A phenylalanine flanked by a tyrosine and a tryptophan marks this mostly helical site on the carboxymuconolactone decarboxylase-like domain-containing protein of Limosilactobacillus fermentum. The binder is a nanobody. All structures and effects on binding here are a prediction model's presumably reasonable guesses, not measurements.

Target sequence: MRDRSFLTVTALITKGAFEQLPYHMQTAKANGITKEEIAEMITQLAFYVGWPNAWSAFNIAKEVWGD

Starting nanobody: QVQLVESGGGLVQAGGSLRLSCAASGFTSSIIATWWYRQAPGKEREWVAAIESKYGNAWYADSVKGRFTISRDNAKNTVYLQMNSLKPEDTAVYYCNVLRLDSNFNLYQYWGQGTQVTVSA

A model of the two together, with the target as the first chain:
Amino acid sequence: MRDRSFLTVTALITKGAFEQLPYHMQTAKANGITKEEIAEMITQLAFYVGWPNAWSAFNIAKEVWGD
Amino acid sequence: QVQLVESGGGLVQAGGSLRLSCAASGFTSSIIATWWYRQAPGKEREWVAAIESKYGNAWYADSVKGRFTISRDNAKNTVYLQMNSLKPEDTAVYYCNVLRLDSNFNLYQYWGQGTQVTVSA
């Protein structure tokens, strides 16, 4: 289920669907996606979907994986 | 913190080459991306090139594609902009910008002081 979580989160970031994103990031974490993996995924995605959406995604990831 | 020093600017004739350097110090292992921007007098700052730190993938503005190459030397914590086939319209102050991501998802941006590139006809 890790691959499905990566796909869902990627789609939500691309669309700017930030109301839905926290729930799906929590699912991604539960499916074993690590802090380092989500940081890398958002970093690479940013160059294709734009840094404004990526910046928002990092802020939400902080709430899910951050200490 | 990250501190940035740009160098390599100067005066060159059209068709010539220059290599700009952006040397980083501080928390350089957490730098995830570096950009070059430029600003000509009376114009808005424009993006030129970007490189991501982990794999070295690079992106270019259409106006410089095929002429400029961005690269990273991980051992020196330095990003380069090799500028070939320079044109008078490349005349600008060139700035490097880095993005650092810490272990708690905080993003930090840092800018260099700029280095002047002047291309004479």

Numbering runs sequentially along each chain, without an antibody scheme. That phenylalanine, target F47, meets the binder's CDR1 and CDR2, while CDR3 covers target W55, F58 and K62. Each trial makes substitutions in the reference, the best design so far, and is judged against it.

## Trial 1: positions 33 and 109

The substitutions are A to V at position 33, which touches target F47, and Q to W at position 109, which touches target W55. The pair is predicted to be deleterious. Both contacts persist and V33 reaches target W51, but binder I32, E52 and Y55 lose packing on target T43, F47 and Q44, respectively. The added bulk may shift neighboring loops.

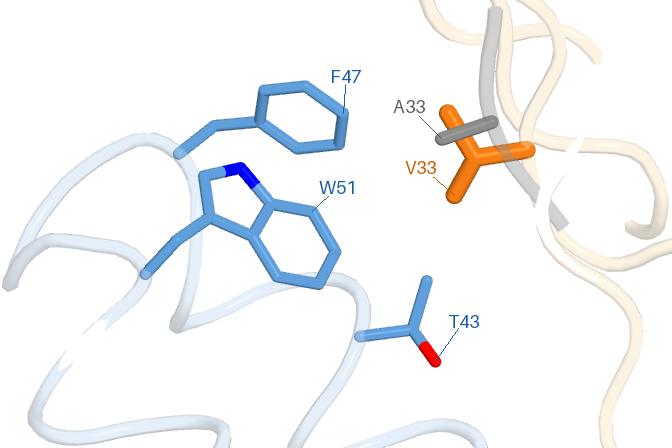
A to V at position 33 near target T43, F47 and W51, with the old side chain gray, the new one orange and target residues blue. These views use one predicted model apiece and draw its polar contacts as dashes; the text counts only contacts that most of the models share.

## Trial 2: positions 59 and 101

W to V at position 59 comes with L to V at position 101. Binder W59 lies against target F47 and Y48, and L101 against target F58. This is predicted to destabilize the complex severely. No reliable pose emerges, perhaps because the short valines leave both aromatic patches poorly covered.

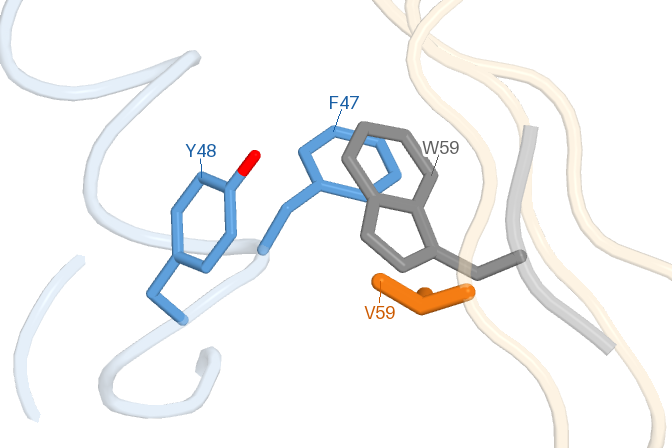
W to V at position 59, with target F47 and Y48.

## Trial 3: position 59

W to L at position 59 replaces the same ring on target F47 and Y48. It is expected to hurt. Leucine keeps target F47 but misses Y48, and binder W35 also leaves target F47. A broad aromatic face probably spans this pair better than a branched chain.

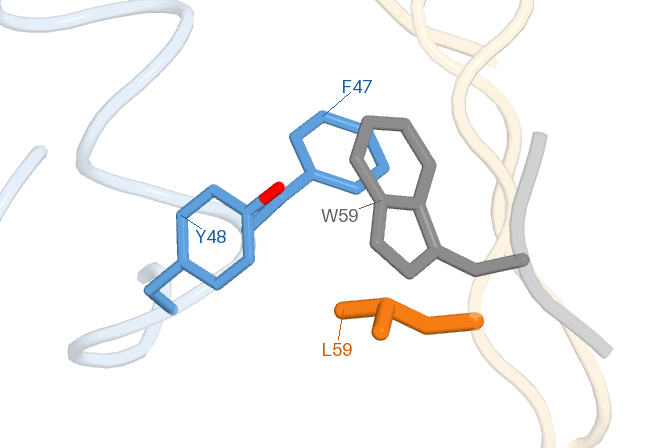
W to L at position 59, with target F47 and Y48.

## Trial 4: positions 50 and 54

This trial combines A to R at position 50, which grazes target F47, with K to F at position 54, which rests on target E40. It is predicted to be strongly deleterious. The binder cannot be placed with confidence. Arginine may crowd the aromatic patch, or losing a positive charge near target E40 may matter.

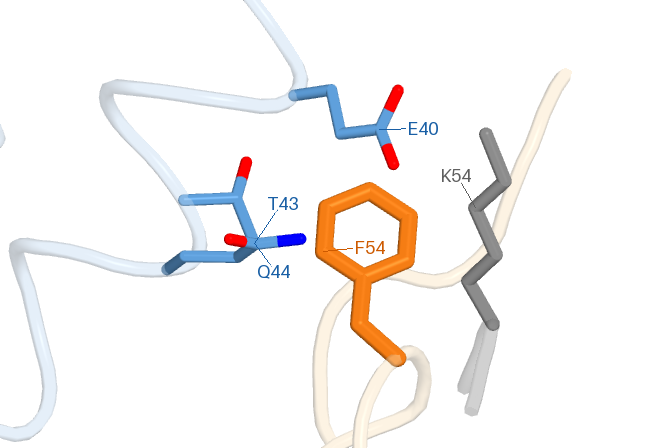
K to F at position 54, with target E40, T43 and Q44.

## Trial 5: position 103

S to N at position 103 changes a residue whose backbone hydrogen-bonds to target K35. It is predicted to be beneficial, and N103 enters the reference. The same bond remains, so the contacts do not explain the gain.

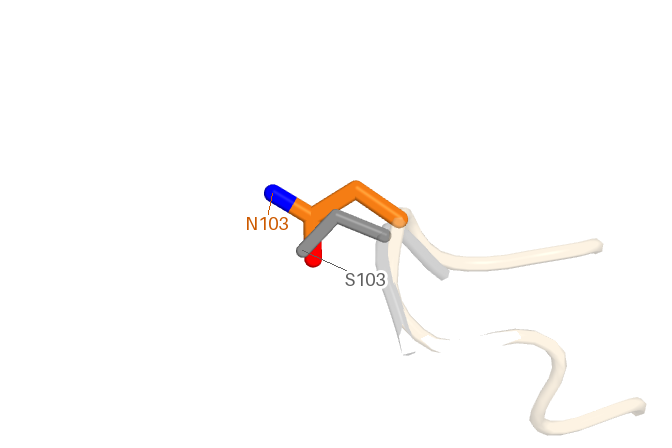
S to N at position 103, with no target residue near enough to draw.

## Trial 6: positions 52 and 104

E to H at position 52 accompanies N to H at position 104. Binder E52 hydrogen-bonds to target Q44 and touches target F47, while N104 bonds to the backbone of target D67. The pair is expected to hurt badly. With no dependable pose, the cause is unclear.

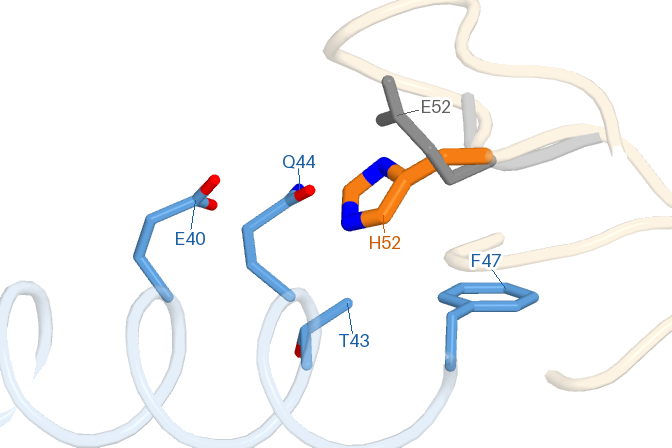
E to H at position 52, overlaid on the reference pose, with target E40, T43, Q44 and F47.

## Trial 7: positions 104 and 107

The substitutions are N to Y at position 104, bonded to the backbone of target D67, and L to W at position 107, against target W55 and F58. They are predicted to destabilize the complex greatly. The pose becomes uncertain, possibly because the larger rings do not fit where CDR3 meets the target.

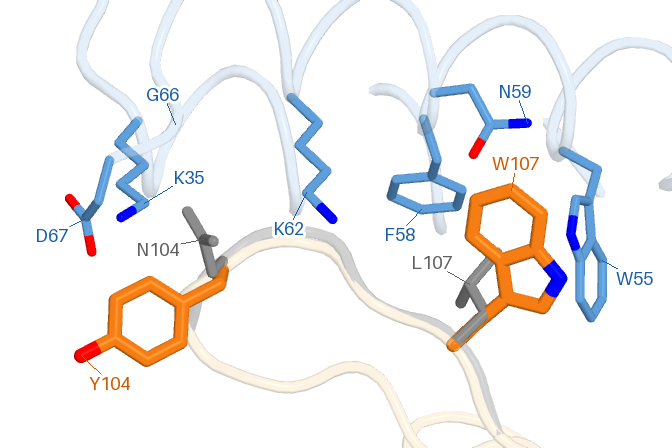
N to Y at position 104 and L to W at position 107, overlaid on the reference pose near target W55, F58, K62 and D67.

## Trial 8: position 52

E to H at position 52 now comes alone, replacing the partner of target Q44 and F47. It is predicted to be deleterious. Histidine touches target T43 and F47 and bonds to the T43 backbone, which in this setting may not repay the lost bond to target Q44.

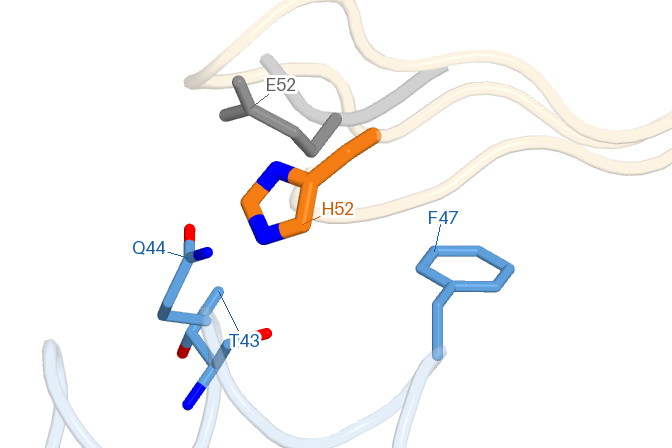
E to H at position 52, with target T43, Q44 and F47.

## Trial 9: position 32

I to L at position 32 reshapes a side chain that touches target T43 and W51 in the reference. It is expected to hurt considerably. Leucine moves to target F58, while binder A33 and E52 leave target F47 and binder Y55 leaves target Q44. The different branching seems to disturb how CDR1 and CDR2 sit together.

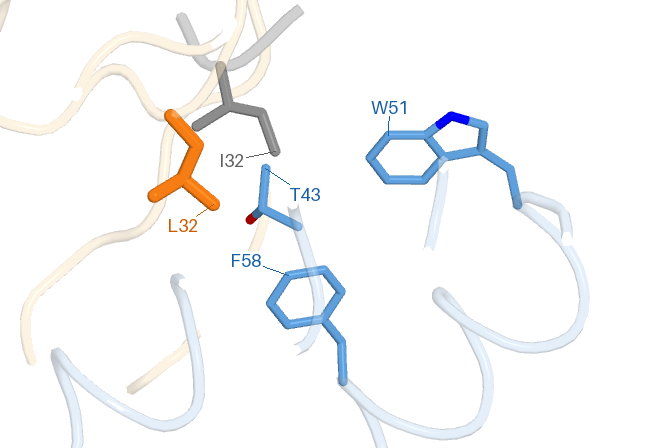
I to L at position 32, with target T43, W51 and F58.

## Trial 10: positions 32 and 104

I to L at position 32 is paired with N to H at position 104. The isoleucine touches target T43 and W51, and the asparagine bonds to the backbone of target D67. This is predicted to destabilize the complex. L32 meets target A39 and F58, and H104 bonds to target D67 and, through its backbone, target K62. These bonds may partly offset the packing again lost at target F47 and Q44.

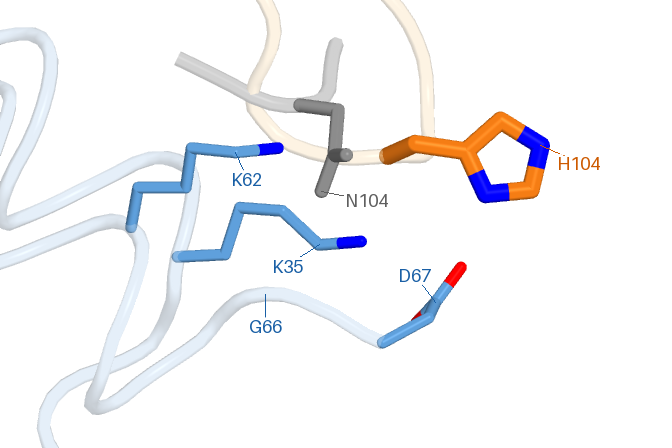
N to H at position 104, with target K35, K62, G66 and D67.

## Trial 11: positions 57 and 99

N to A at position 57, which only brushes target Q44, comes with L to Q at position 99, which lies on target W51 and W55. The pair is expected to hurt. A57 makes no lasting contact, Q99 keeps only target W51, and binder L107 slips off target F58. A polar amide probably suits the tryptophans less than leucine, though neither substitution is tested alone.

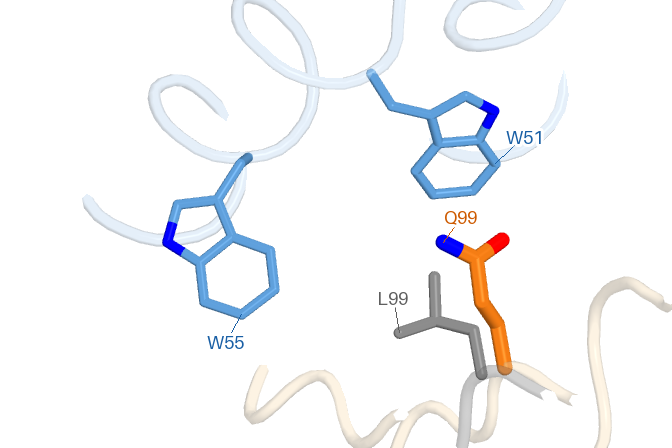
L to Q at position 99, with target W51 and W55.

## Trial 12: positions 32 and 52

I to L at position 32 is combined with E to H at position 52. Binder I32 touches target T43 and W51, and E52 engages target Q44 and F47. Together they are predicted to stabilize the complex, and both join the reference.

L32 now nestles among target A39, E40, T43 and F58. H52 lies against target E40, T43 and Q44 and hydrogen-bonds to the E40 backbone. Binder W59 gains target Q44, while N104 loses its bond to target D67. Each substitution alone is unfavorable in the same background, so they appear to need each other to settle around target E40. Removing a negative charge near that glutamate may contribute, but is not enough by itself.

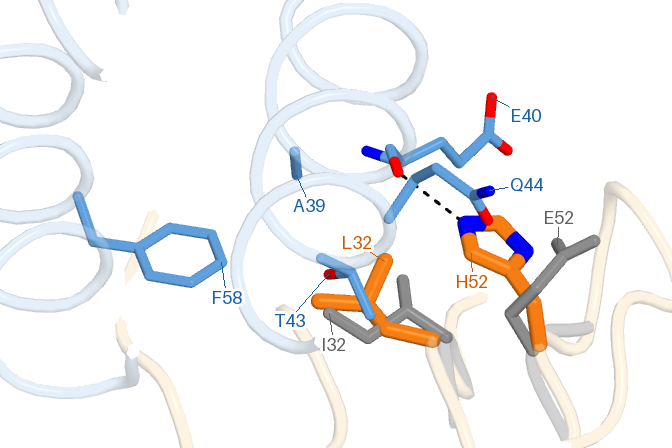
I to L at position 32 and E to H at position 52, with the old binder overlaid on the new pose beside target A39, E40, T43, Q44 and F58.

## Trial 13: positions 59 and 106

The substitutions are W to I at position 59 and N to Q at position 106. In the reference, W59 covers target Q44, F47 and Y48 and hydrogen-bonds to that tyrosine, while N106 bonds to target K62. The result is predicted to be strongly deleterious. Q106 keeps its bond, but I59 loses target Q44 and the bond to Y48, and binder N104 loses a backbone bond to target K62. Removal of the indole is a plausible cause, although the longer glutamine may also disturb CDR3.

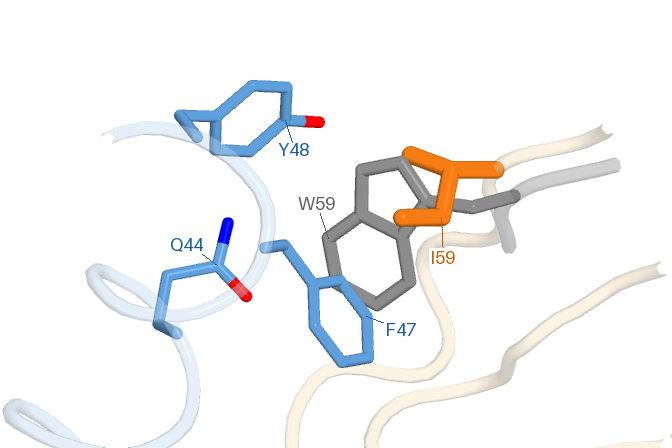
W to I at position 59, with target Q44, F47 and Y48.

## Trial 14: positions 57 and 104

N to D at position 57, at the edge of target Q44, comes with N to H at position 104, whose backbone bonds to target K62. The pair is expected to help and is carried into the reference. D57 hydrogen-bonds to target Q44 and H104 retains its backbone bond, though binder N103 loses its bond to target K35. A carboxylate is a good acceptor for glutamine's amide, which may explain the gain, but neither substitution is isolated.

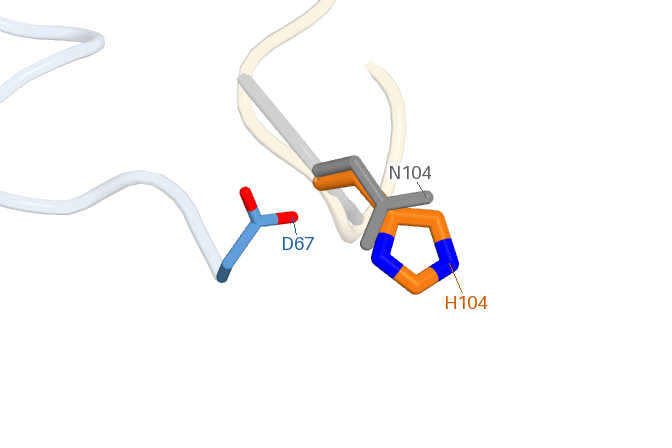
N to H at position 104, with target D67.

## Trial 15: position 105

F to I at position 105 replaces a ring seated among target K35, I38, A39, F58, A61, K62 and W65. It is predicted to destabilize the complex. Isoleucine reaches only target K35, K62 and W65, and binder H104 loses its backbone bond. The smaller side chain probably leaves the hydrophobic pocket underfilled.

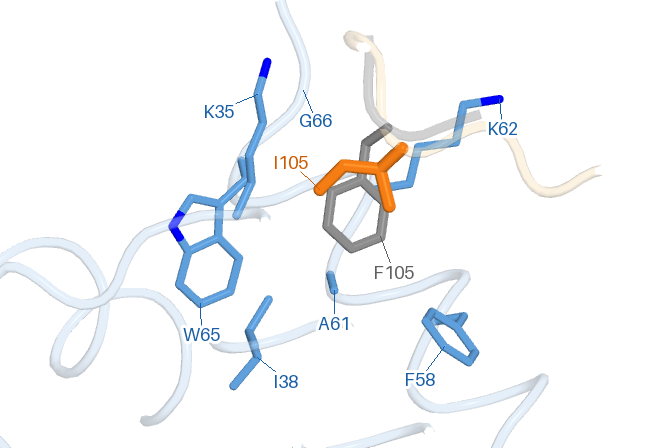
F to I at position 105, near target K35, I38, F58, A61, K62 and W65.

## Trial 16: positions 32 and 55

L to G at position 32 accompanies Y to R at position 55. The leucine touches target A39, E40, T43 and F58, and the tyrosine rests on target E40 and Q44. This is expected to hurt severely. No convincing pose results. Glycine removes packing and loosens the loop, which may outweigh any attraction between arginine and target E40.

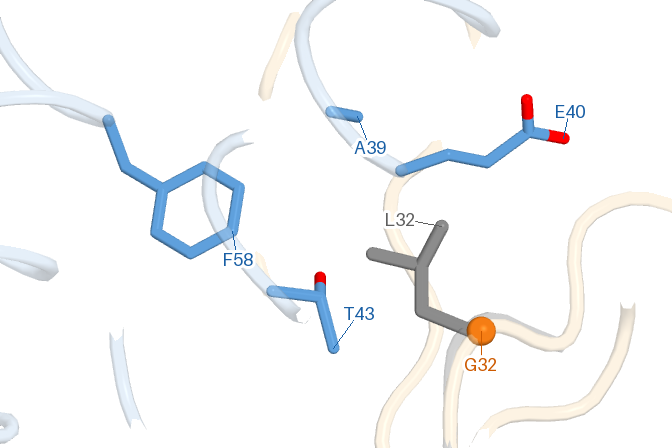
L to G at position 32, overlaid on the reference pose, with target A39, E40, T43 and F58.

## What the target favors

The best design is the reference from trial 14, predicted to be far better than the start. It carries the new residues L32, H52, D57, N103 and H104.

Final nanobody: QVQLVESGGGLVQAGGSLRLSCAASGFTSSILATWWYRQAPGKEREWVAAIHSKYGDAWYADSVKGRFTISRDNAKNTVYLQMNSLKPEDTAVYYCNVLRLDNHFNLYQYWGQGTQVTVSA

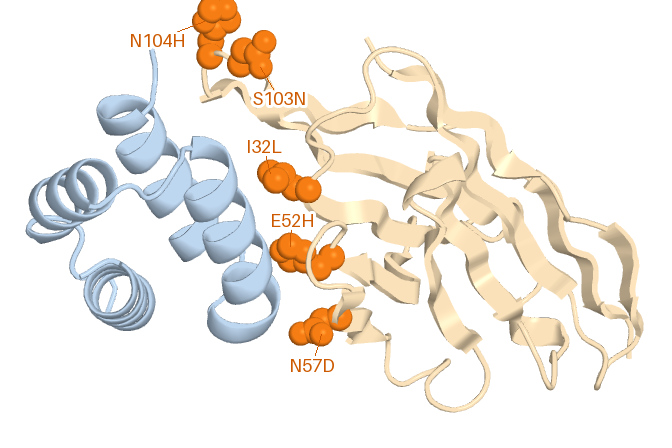
The final complex, with the target pale blue, the binder pale orange and side chains that differ from the start as orange spheres.

The predictions favor large aromatic anchors on the binder: W59 across target Q44, F47 and Y48, and F105 in the pocket lined by target I38, F58 and W65. Hydrophobic binder residues W35, L99 and L107 cover the target's intervening aromatic rings. Around target E40 and T43, the preference is for binder L32 and H52 together. Hydrogen bonds complete the modelled interface, from binder D57 to target Q44 and from binder N106 and the H104 backbone to target K62.

The predictions argue against smaller aliphatic residues at binder positions 59 and 105, and against introducing L32 or H52 alone. Less certainly, since the evidence comes from paired substitutions, they also disfavor glycine at 32, a polar residue at 99, and added bulk at 33, 50 or 107.